Side-chain swaps in a minibinder for an E2 ubiquitin-conjugating enzyme

Target, a eukaryotic E2 ubiquitin-conjugating enzyme: MSTPARRRLMRDFKRLQEDPPTGVSGAPSENNIMLWNAVIFGPVGTPFEDGTFKLVIEFSEEYPNKPPTVRFISKMFHPNVYADGSICLDILQNRWSPTYDVSSILTSIQSLLDEPNPNSPANSQAAQLYQENKREYEKRVSAIVEQSWVDS

Starting binder: PVSKRQIRRVLKNLEKYLRRIIEIIENAGDMDEEEIEEKIQKEADNFKVMALALISLLRQLKEEEKKKKKQ

Predicted structure:
């Protein structure tokens, strides 16, 4: 029996297929529509350029009234990304709206790569380098961009 | 702009997932049939999303070529 969350996720996937945003992709697991794999390419003109970053998105039956959990599987170095890959982003927490869909979630995360939020530090070393030593920040980001090409 | 390096990297990821599926089949031995199917499906799901990423890159490249022709 299909649930409201599952019906909404089918619509979200159809929308992604019909109007894919530039530089992101996502699809549900065949055996579990509540668990998605996603890819975000690092935005052009940023230190993350050419990165191929894998994410996992897990939905609950309360979706879209409750946000999904989103986690980078690829190794990441970013002020707003925790060591376990979870993301400190307001639309995934207290600024969630049921009008957001998978496309808007992925594009918001991609934009976060370009514009870190200094008020939500999840990785203090990345946040410090971003503010105080951009050359070293970009060196560290370049390393994880290269890792994204070869890791799982 | 979309680079051939980026396309090549995505293609290598697709190849990687196919090789993992082959390895699961070759190393199945006495594994439970449900475990084998679950492992293969995980790699197939990774393949699917990476294939969609490739399609997205190719669409972007086609749009970039259209812009160059309008000059």
């Amino acid at each position: 029996m299909s649930t409201p969350a599952r019906r909404r996720l089918m619509r979200d996937f159809k929308r992604l297929q019909e109007d894919p945003p530039t530089g992101v992709s996502g699809a549900p697991s065949e055996n579990n529509i509540m668990l998605w794999n996603a890819v975000i390419f690092g935005p052009v003109g940023t230190p993350f350029e050419d990165g191929t970053f894998k994410l996992v998105i897990e939905f609950s039956e309360e979706y879209p009234n409750k946000p999904p959990t989103v986690r980078f599987i690829s190794k990441m170095f970013h002020p707003n990304v925790y060591a376990d890959g979870s993301i400190c982003l307001d639309i995934l927490q207290n600024r969630w709206s049921p009008t957001y869909d998978v496309s808007s979630i992925l594009t918001s995360i991609q934009s976060l790569l370009d514009e870190p939020n200094p008020n939500s530090p999840a990785n203090s070393q990345a946040a410090q380098l971003y503010q105080e030593n951009k050359r070293e920040y970009e060196k560290r980001v370049s390393a994880i961009v290269e890792q994204s090409w070869v890791d799982s | 702009p979309v680079s051939k390096r980026q396309i090549r990297r995505v293609l290598k990821n697709l190849e990687k997932y196919l090789r993992r599926i082959i390895e699961i089949i070759e190393n199945a031995g006495d594994m439970d049939e449900e475990e084998i199917e679950e492992k293969i499906q995980k790699e197939a799901d990774n393949f699917k999303v990476m294939a969609l990423a490739l399609i997205s890159l190719l669409r972007q490249l086609k749009e970039e070529e259209k812009k160059k022709k309008k000059q």

Every structure, and every verdict on binding, is computed rather than measured.

Is R9W+K48H+A53E worth ordering over the starting binder, the first reference? Binder R9 rests on target W149, K48 meets target A27 and P28, and A53 sits against target V39 and F41. No, predicted binding drops sharply. No reliable complex emerges, so the cause is uncertain, though a charged glutamate probably suits that hydrophobic patch poorly.

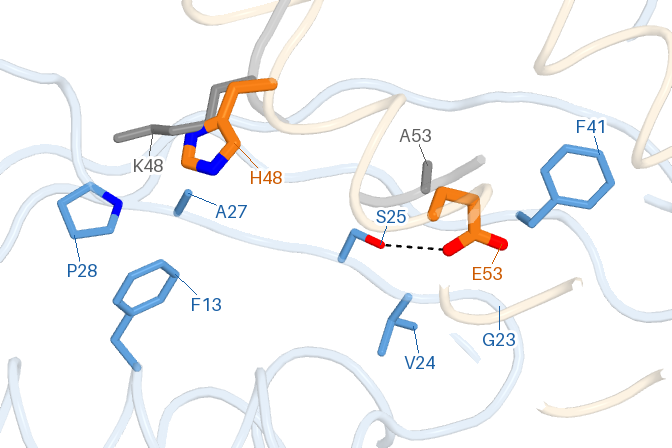
A53E and K48H near target S25, A27, P28 and F41, with old side chains gray, new ones orange and target residues blue. Dashes in these pictures mark polar contacts in a single prediction; the discussion ignores those that don't recur across predictions.

Is R9W+K48V+V49N harmful or helpful? Besides R9 and K48, this step replaces binder V49, which nestles among target S25, G26 and N37 to V39. Harmful, the prediction says. W9 reaches target W149 and V150, but V48 loses touch, and N49 keeps only N37 and A38, hydrogen bonding to the latter's backbone. That bond may be poor compensation for valine's broad fit.

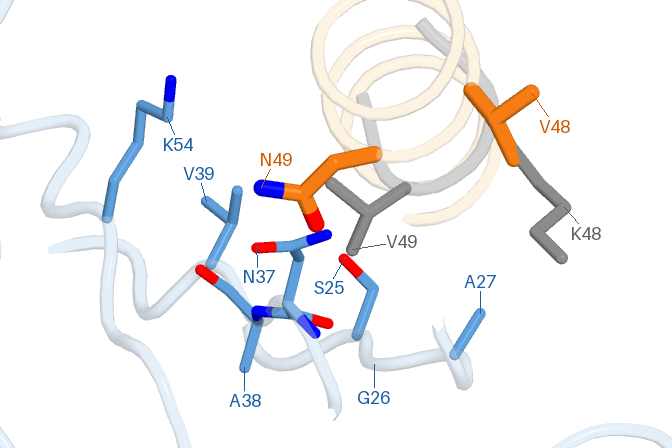
V49N and K48V beside target S25 to A27 and N37 to V39.

Is Q41S+N46K+M50F predicted to make a tighter or looser binder? Binder Q41 touches target E30, N46 hydrogen bonds to target K54, and M50 covers target V39 and T52. Tighter, as modelled, and this becomes the reference. S41 hydrogen bonds to target N31, K46 only grazes target S152, and F50 adds K54 to the methionine's contacts. The ring plausibly covers this strand surface better, though no swap is tested alone.

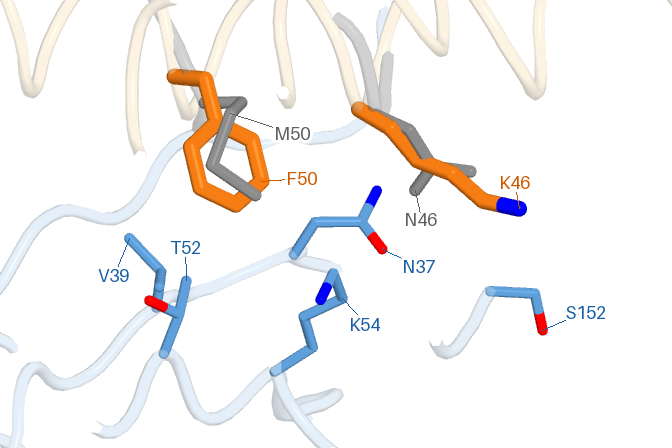
M50F and N46K with target V39, T52, K54 and S152.

Does S41N+D45E+V49A improve or worsen computed binding? Binder S41 bonds to target N31, D45 touches target S29 and bonds to the E30 backbone, and V49 lies over the target's strands. It worsens predicted binding greatly, leaving no trustworthy pose. Alanine may underfill the valine's site, and glutamate may overshoot aspartate's partner, but there are no contacts to confirm either.

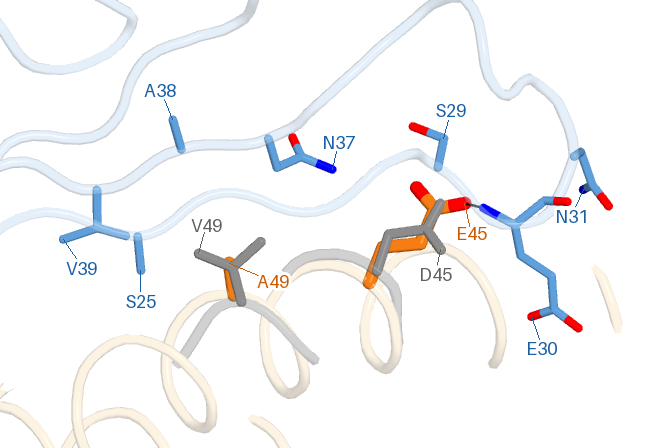
V49A and D45E near target S25, S29, E30 and N37 to V39.

Is L11I+E34K+K48M expected to bind less well than the reference? Binder L11 and E34 make no lasting target contact, while K48 touches target A27, bonds to the P28 backbone and now pairs with E30. No, it is predicted to bind about as well, and the reference stays. I11 and K34 remain off the interface, and M48 merely brushes A27, so the lysine's polar links seem dispensable.

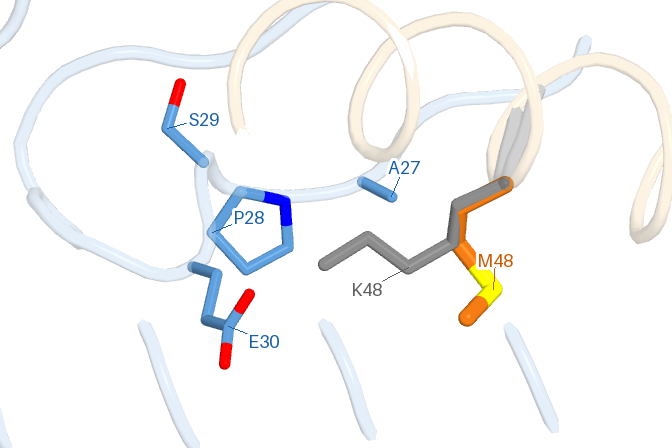
K48M beside target A27 to E30.

Would Y17D+F50V+L52Q be a better order than the reference? Binder Y17 bonds to the target S152 backbone, F50 covers target V39, T52 and K54, and L52 leans on target F13. No, computed binding falls steeply. D17 forms a salt bridge with K54, but V50 and Q52 only skim the target. Losing two substantial hydrophobic contacts probably outweighs the new charge pair.

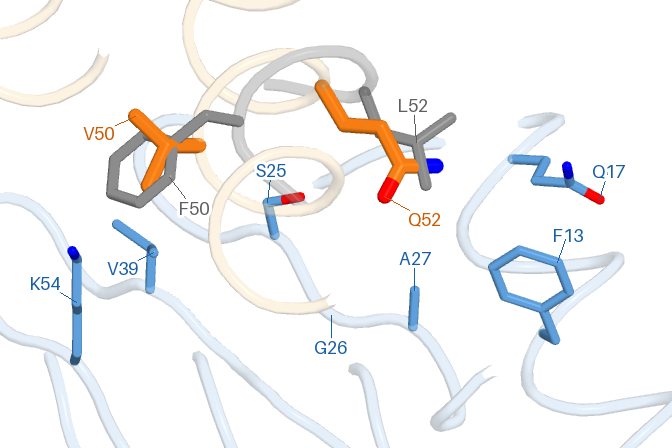
L52Q and F50V with target F13, S25 to A27, V39 and K54.

Does V10L+A53V+S56I hurt or help? Binder V10 and A53 both meet target F41, and S56 touches target P20. It hurts badly in the model. The larger residues keep those partners and V53 adds target S25 and V39, but binder V49 loses its hold on S25 and Y17 its bond to S152. The extra bulk may prop the helices away from the target.

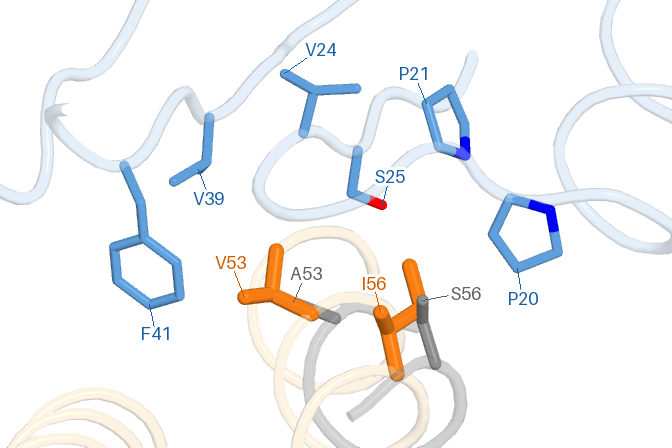
A53V and S56I near target P20, S25, V39 and F41.

Is Q6T+K16Q+D45P modelled as tighter or looser than the reference? Binder Q6 grazes target F41, K16 bonds to the target D151 backbone, and D45 holds target S29 and E30. Much looser, by prediction. T6 settles against F41, but Q16 and P45 lose their predecessors' hydrogen bonds, and binder S41 and K48 lose theirs to target N31 and P28. Proline may distort the second helix here.

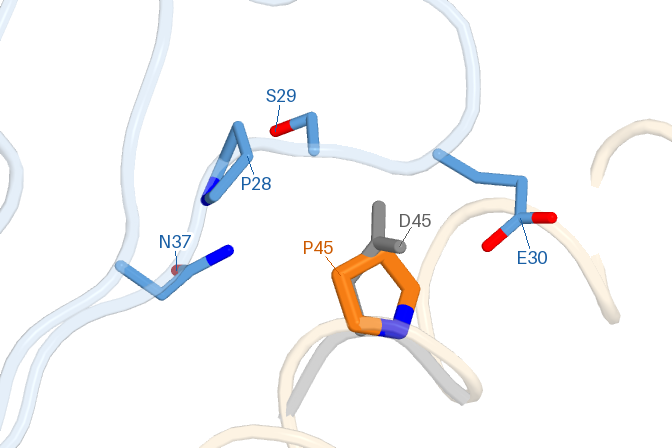
D45P beside target P28, S29 and E30.

What does N13F+S56N+Q60H do to computed binding? Binder N13 has only faint contact with target T52 and K54, S56 touches target P20, and Q60 skims target P21 to G23. It improves predicted binding and becomes the reference. Binder F13 lies against target T52 and W149, N56 adds a hydrogen bond to target S25, and H60 meets P20 and T22, bonding to the P20 backbone. All three fit more closely and may share the credit.

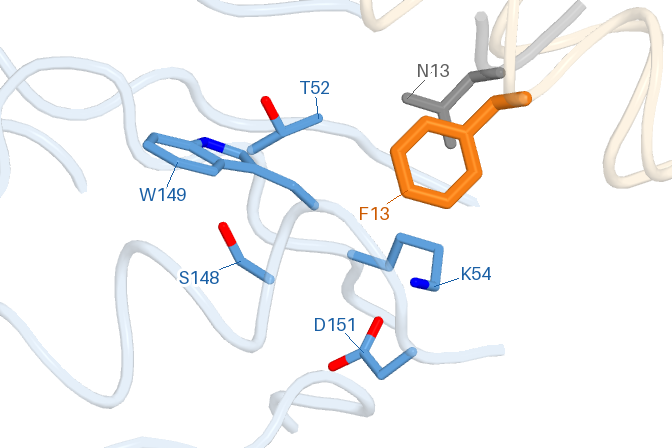
N13F with target T52, K54 and W149.

Is R5M+R9E+K48R expected to weaken binding? Binder R5 now pairs with target D50, R9 rests on target W149, and K48 contacts target A27, P28 and E30. No, predicted affinity is about level, and the reference stands. M5 touches D50 and W149, E9 still meets W149, and R48 keeps the lysine's polar links. Binder S3 and Q6 gain hydrogen bonds to D50, perhaps offsetting the lost salt bridge.

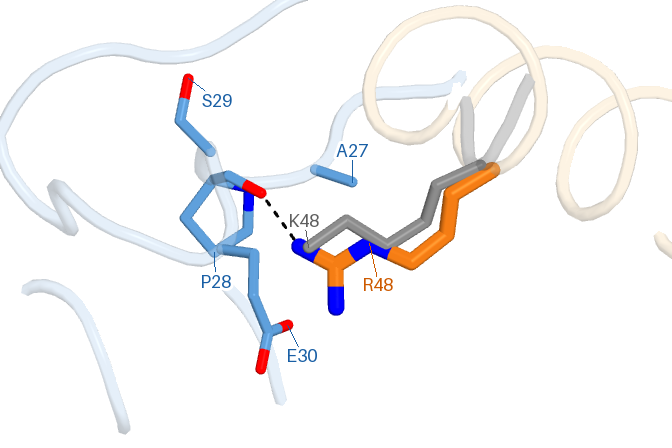
K48R beside target A27 to E30.

Is S41K+D45N+A53E a variant to order? Binder S41 bonds to target N31, D45 holds target S29 and E30, and A53 faces target F41. No, modelled binding is far worse. K41 gives up the bond, N45 preserves aspartate's contacts, and E53 bonds to target S25 while pressing against V39 and F41. Burying a charge there is a likely cost.

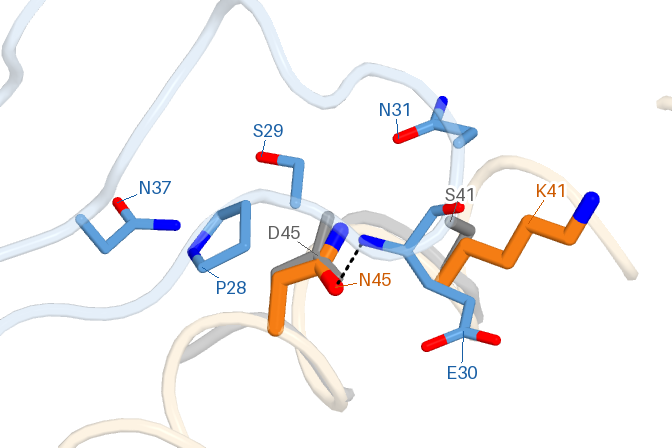
D45N and S41K near target S29, E30 and N31.

Is R9F+F13L+L52V helpful or harmful? Binder R9 touches target W149, binder F13 spans target T52 and W149, and L52 reaches the target's own F13. Harmful, according to the prediction. F9 keeps W149, but L13 trades it for V150, and V52 falls short of target F13. The smaller side chains at 13 and 52 probably fill their sites less well.

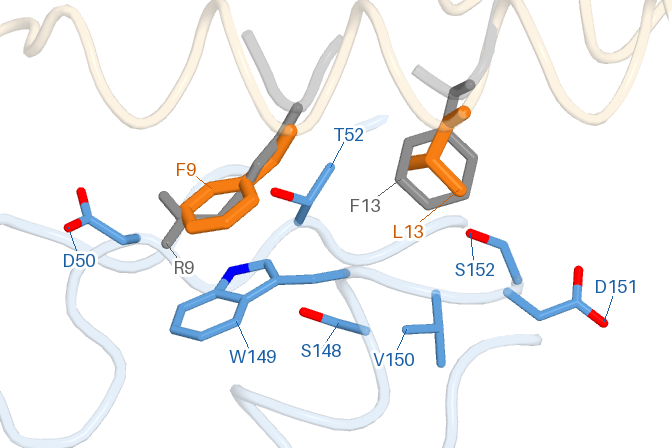
F13L and R9F with target T52, W149 and V150.

Does R9I+V10W+V49T tighten or loosen modelled binding? Binder R9 meets target W149, V10 meets target F41, and V49 covers target G26 and N37 to V39. It is predicted to loosen it greatly. I9 and W10 keep their partners, and T49 exchanges G26 for a backbone bond to target S25. Binder N56, L57 and H60 all lose contacts, suggesting that tryptophan crowds the interface, while threonine's hydroxyl may be awkward to bury.

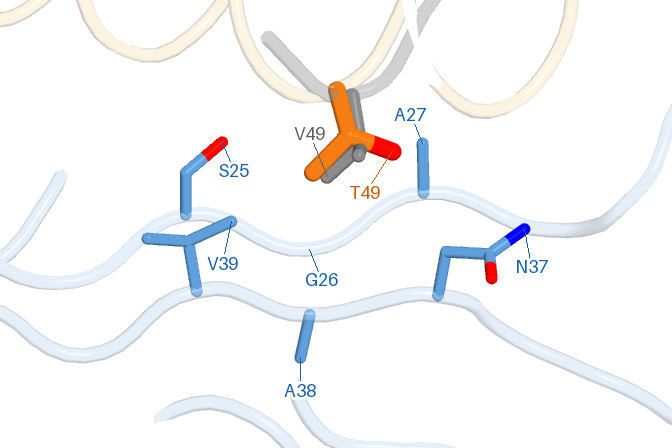
V49T among target S25, G26 and N37 to V39.

Does Q6M+V10A+L18G worsen or improve predicted binding? Binder Q6 brushes target F41, V10 sits against it, and L18 has no stable target contact. It improves computed binding and becomes the reference. M6 now lies against F41, A10 only grazes it, and G18 stays off the interface. Nearby, binder S3 bonds to target D50 and R5 gains a salt bridge with target E49. Alanine may leave room for methionine to settle on the ring, though the swaps cannot be separated.

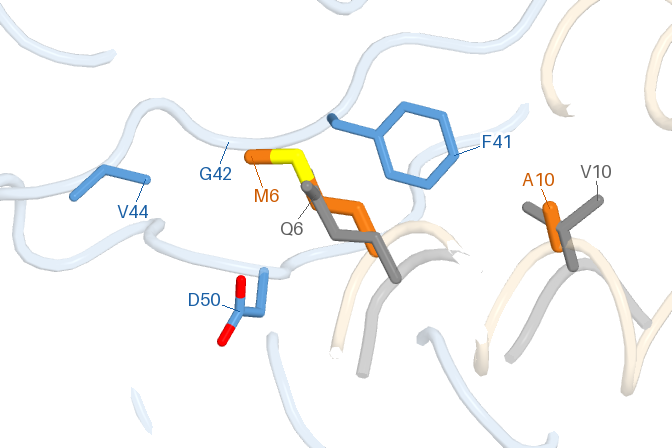
Q6M and V10A near target F41, V44 and D50.

Is E34K+K46L+I55G predicted to bind less well? Binder E34 and I55 have no persistent target partner, and K46 lightly touches target N37 and S152. No, about as well by prediction, so the reference is kept. K34 and G55 make no lasting contact either, and L46 only skims target N37 and K54. These positions appear to contribute little.

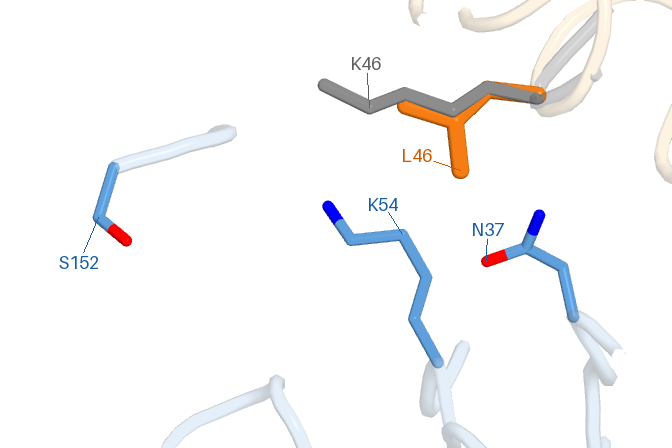
K46L near target N37, K54 and S152.

Should M6F+Y17F+R59V be ordered instead of the reference? Binder M6 lies on target F41, Y17 bonds to the target S152 backbone, and R59 bonds to the target E18 backbone while touching P20. No, predicted binding drops heavily. F6 meets F41 and D50, but F17 and V59 lose contact, the pose shifts, and binder R5 loses its salt bridge to target E49. Removing hydrogen bonds from both helices may let the binder slide.

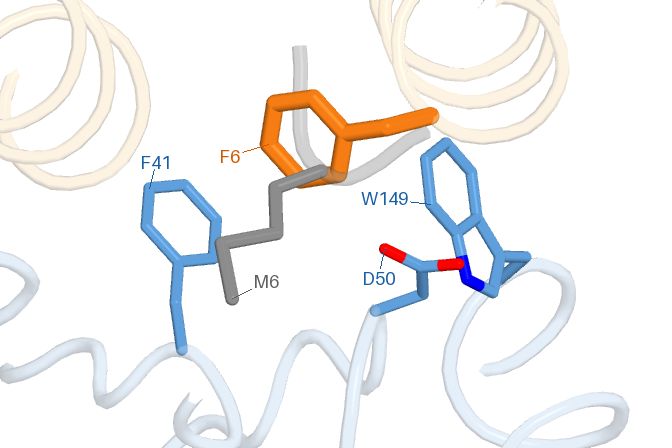
M6F near target F41, D50 and W149, with the old binder overlaid on the new pose.

The best design carries Q41S+N46K+M50F, N13F+S56N+Q60H and Q6M+V10A+L18G. It has a confidently modelled interface and is predicted to bind far better than the start.

Its sequence: PVSKRMIRRALKFLEKYGRRIIEIIENAGDMDEEEIEEKISKEADKFKVFALALINLLRHLKEEEKKKKKQ

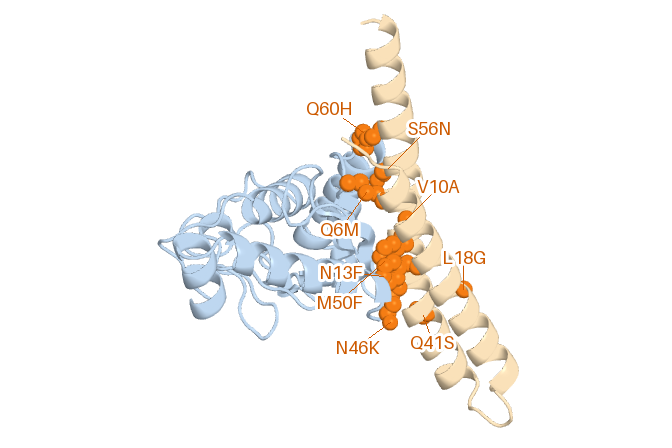
The final complex, with the target pale blue, the binder pale orange and side chains that differ from the start as orange spheres.

What does this target want? Since the swaps come in groups, each preference is an inference, but the predictions favor hydrophobic side chains sized to their sites. That means valine at binder 49 over target S25, G26, N37 and A38, phenylalanines at binder 13 and 50 around target T52, and leucine at binder 52 against target F13. Around target F41, they favor methionine at binder 6 with alanines at 10 and 53.

They also favor a rim of hydrogen bonds, from binder K16 and Y17 to the target's tail, from S41 and D45 to target S29 through N31, and from N56, R59 and H60 to target S25, E18 and P20. Binder positions 5, 9, 46 and 48 tolerate some change, as do 11, 34 and 55 off the interface. The predictions argue against bulk at binder 10, bulk or charge at 53, smaller or polar residues at 49, 50 and 52, proline at 45, and losing tyrosine at 17.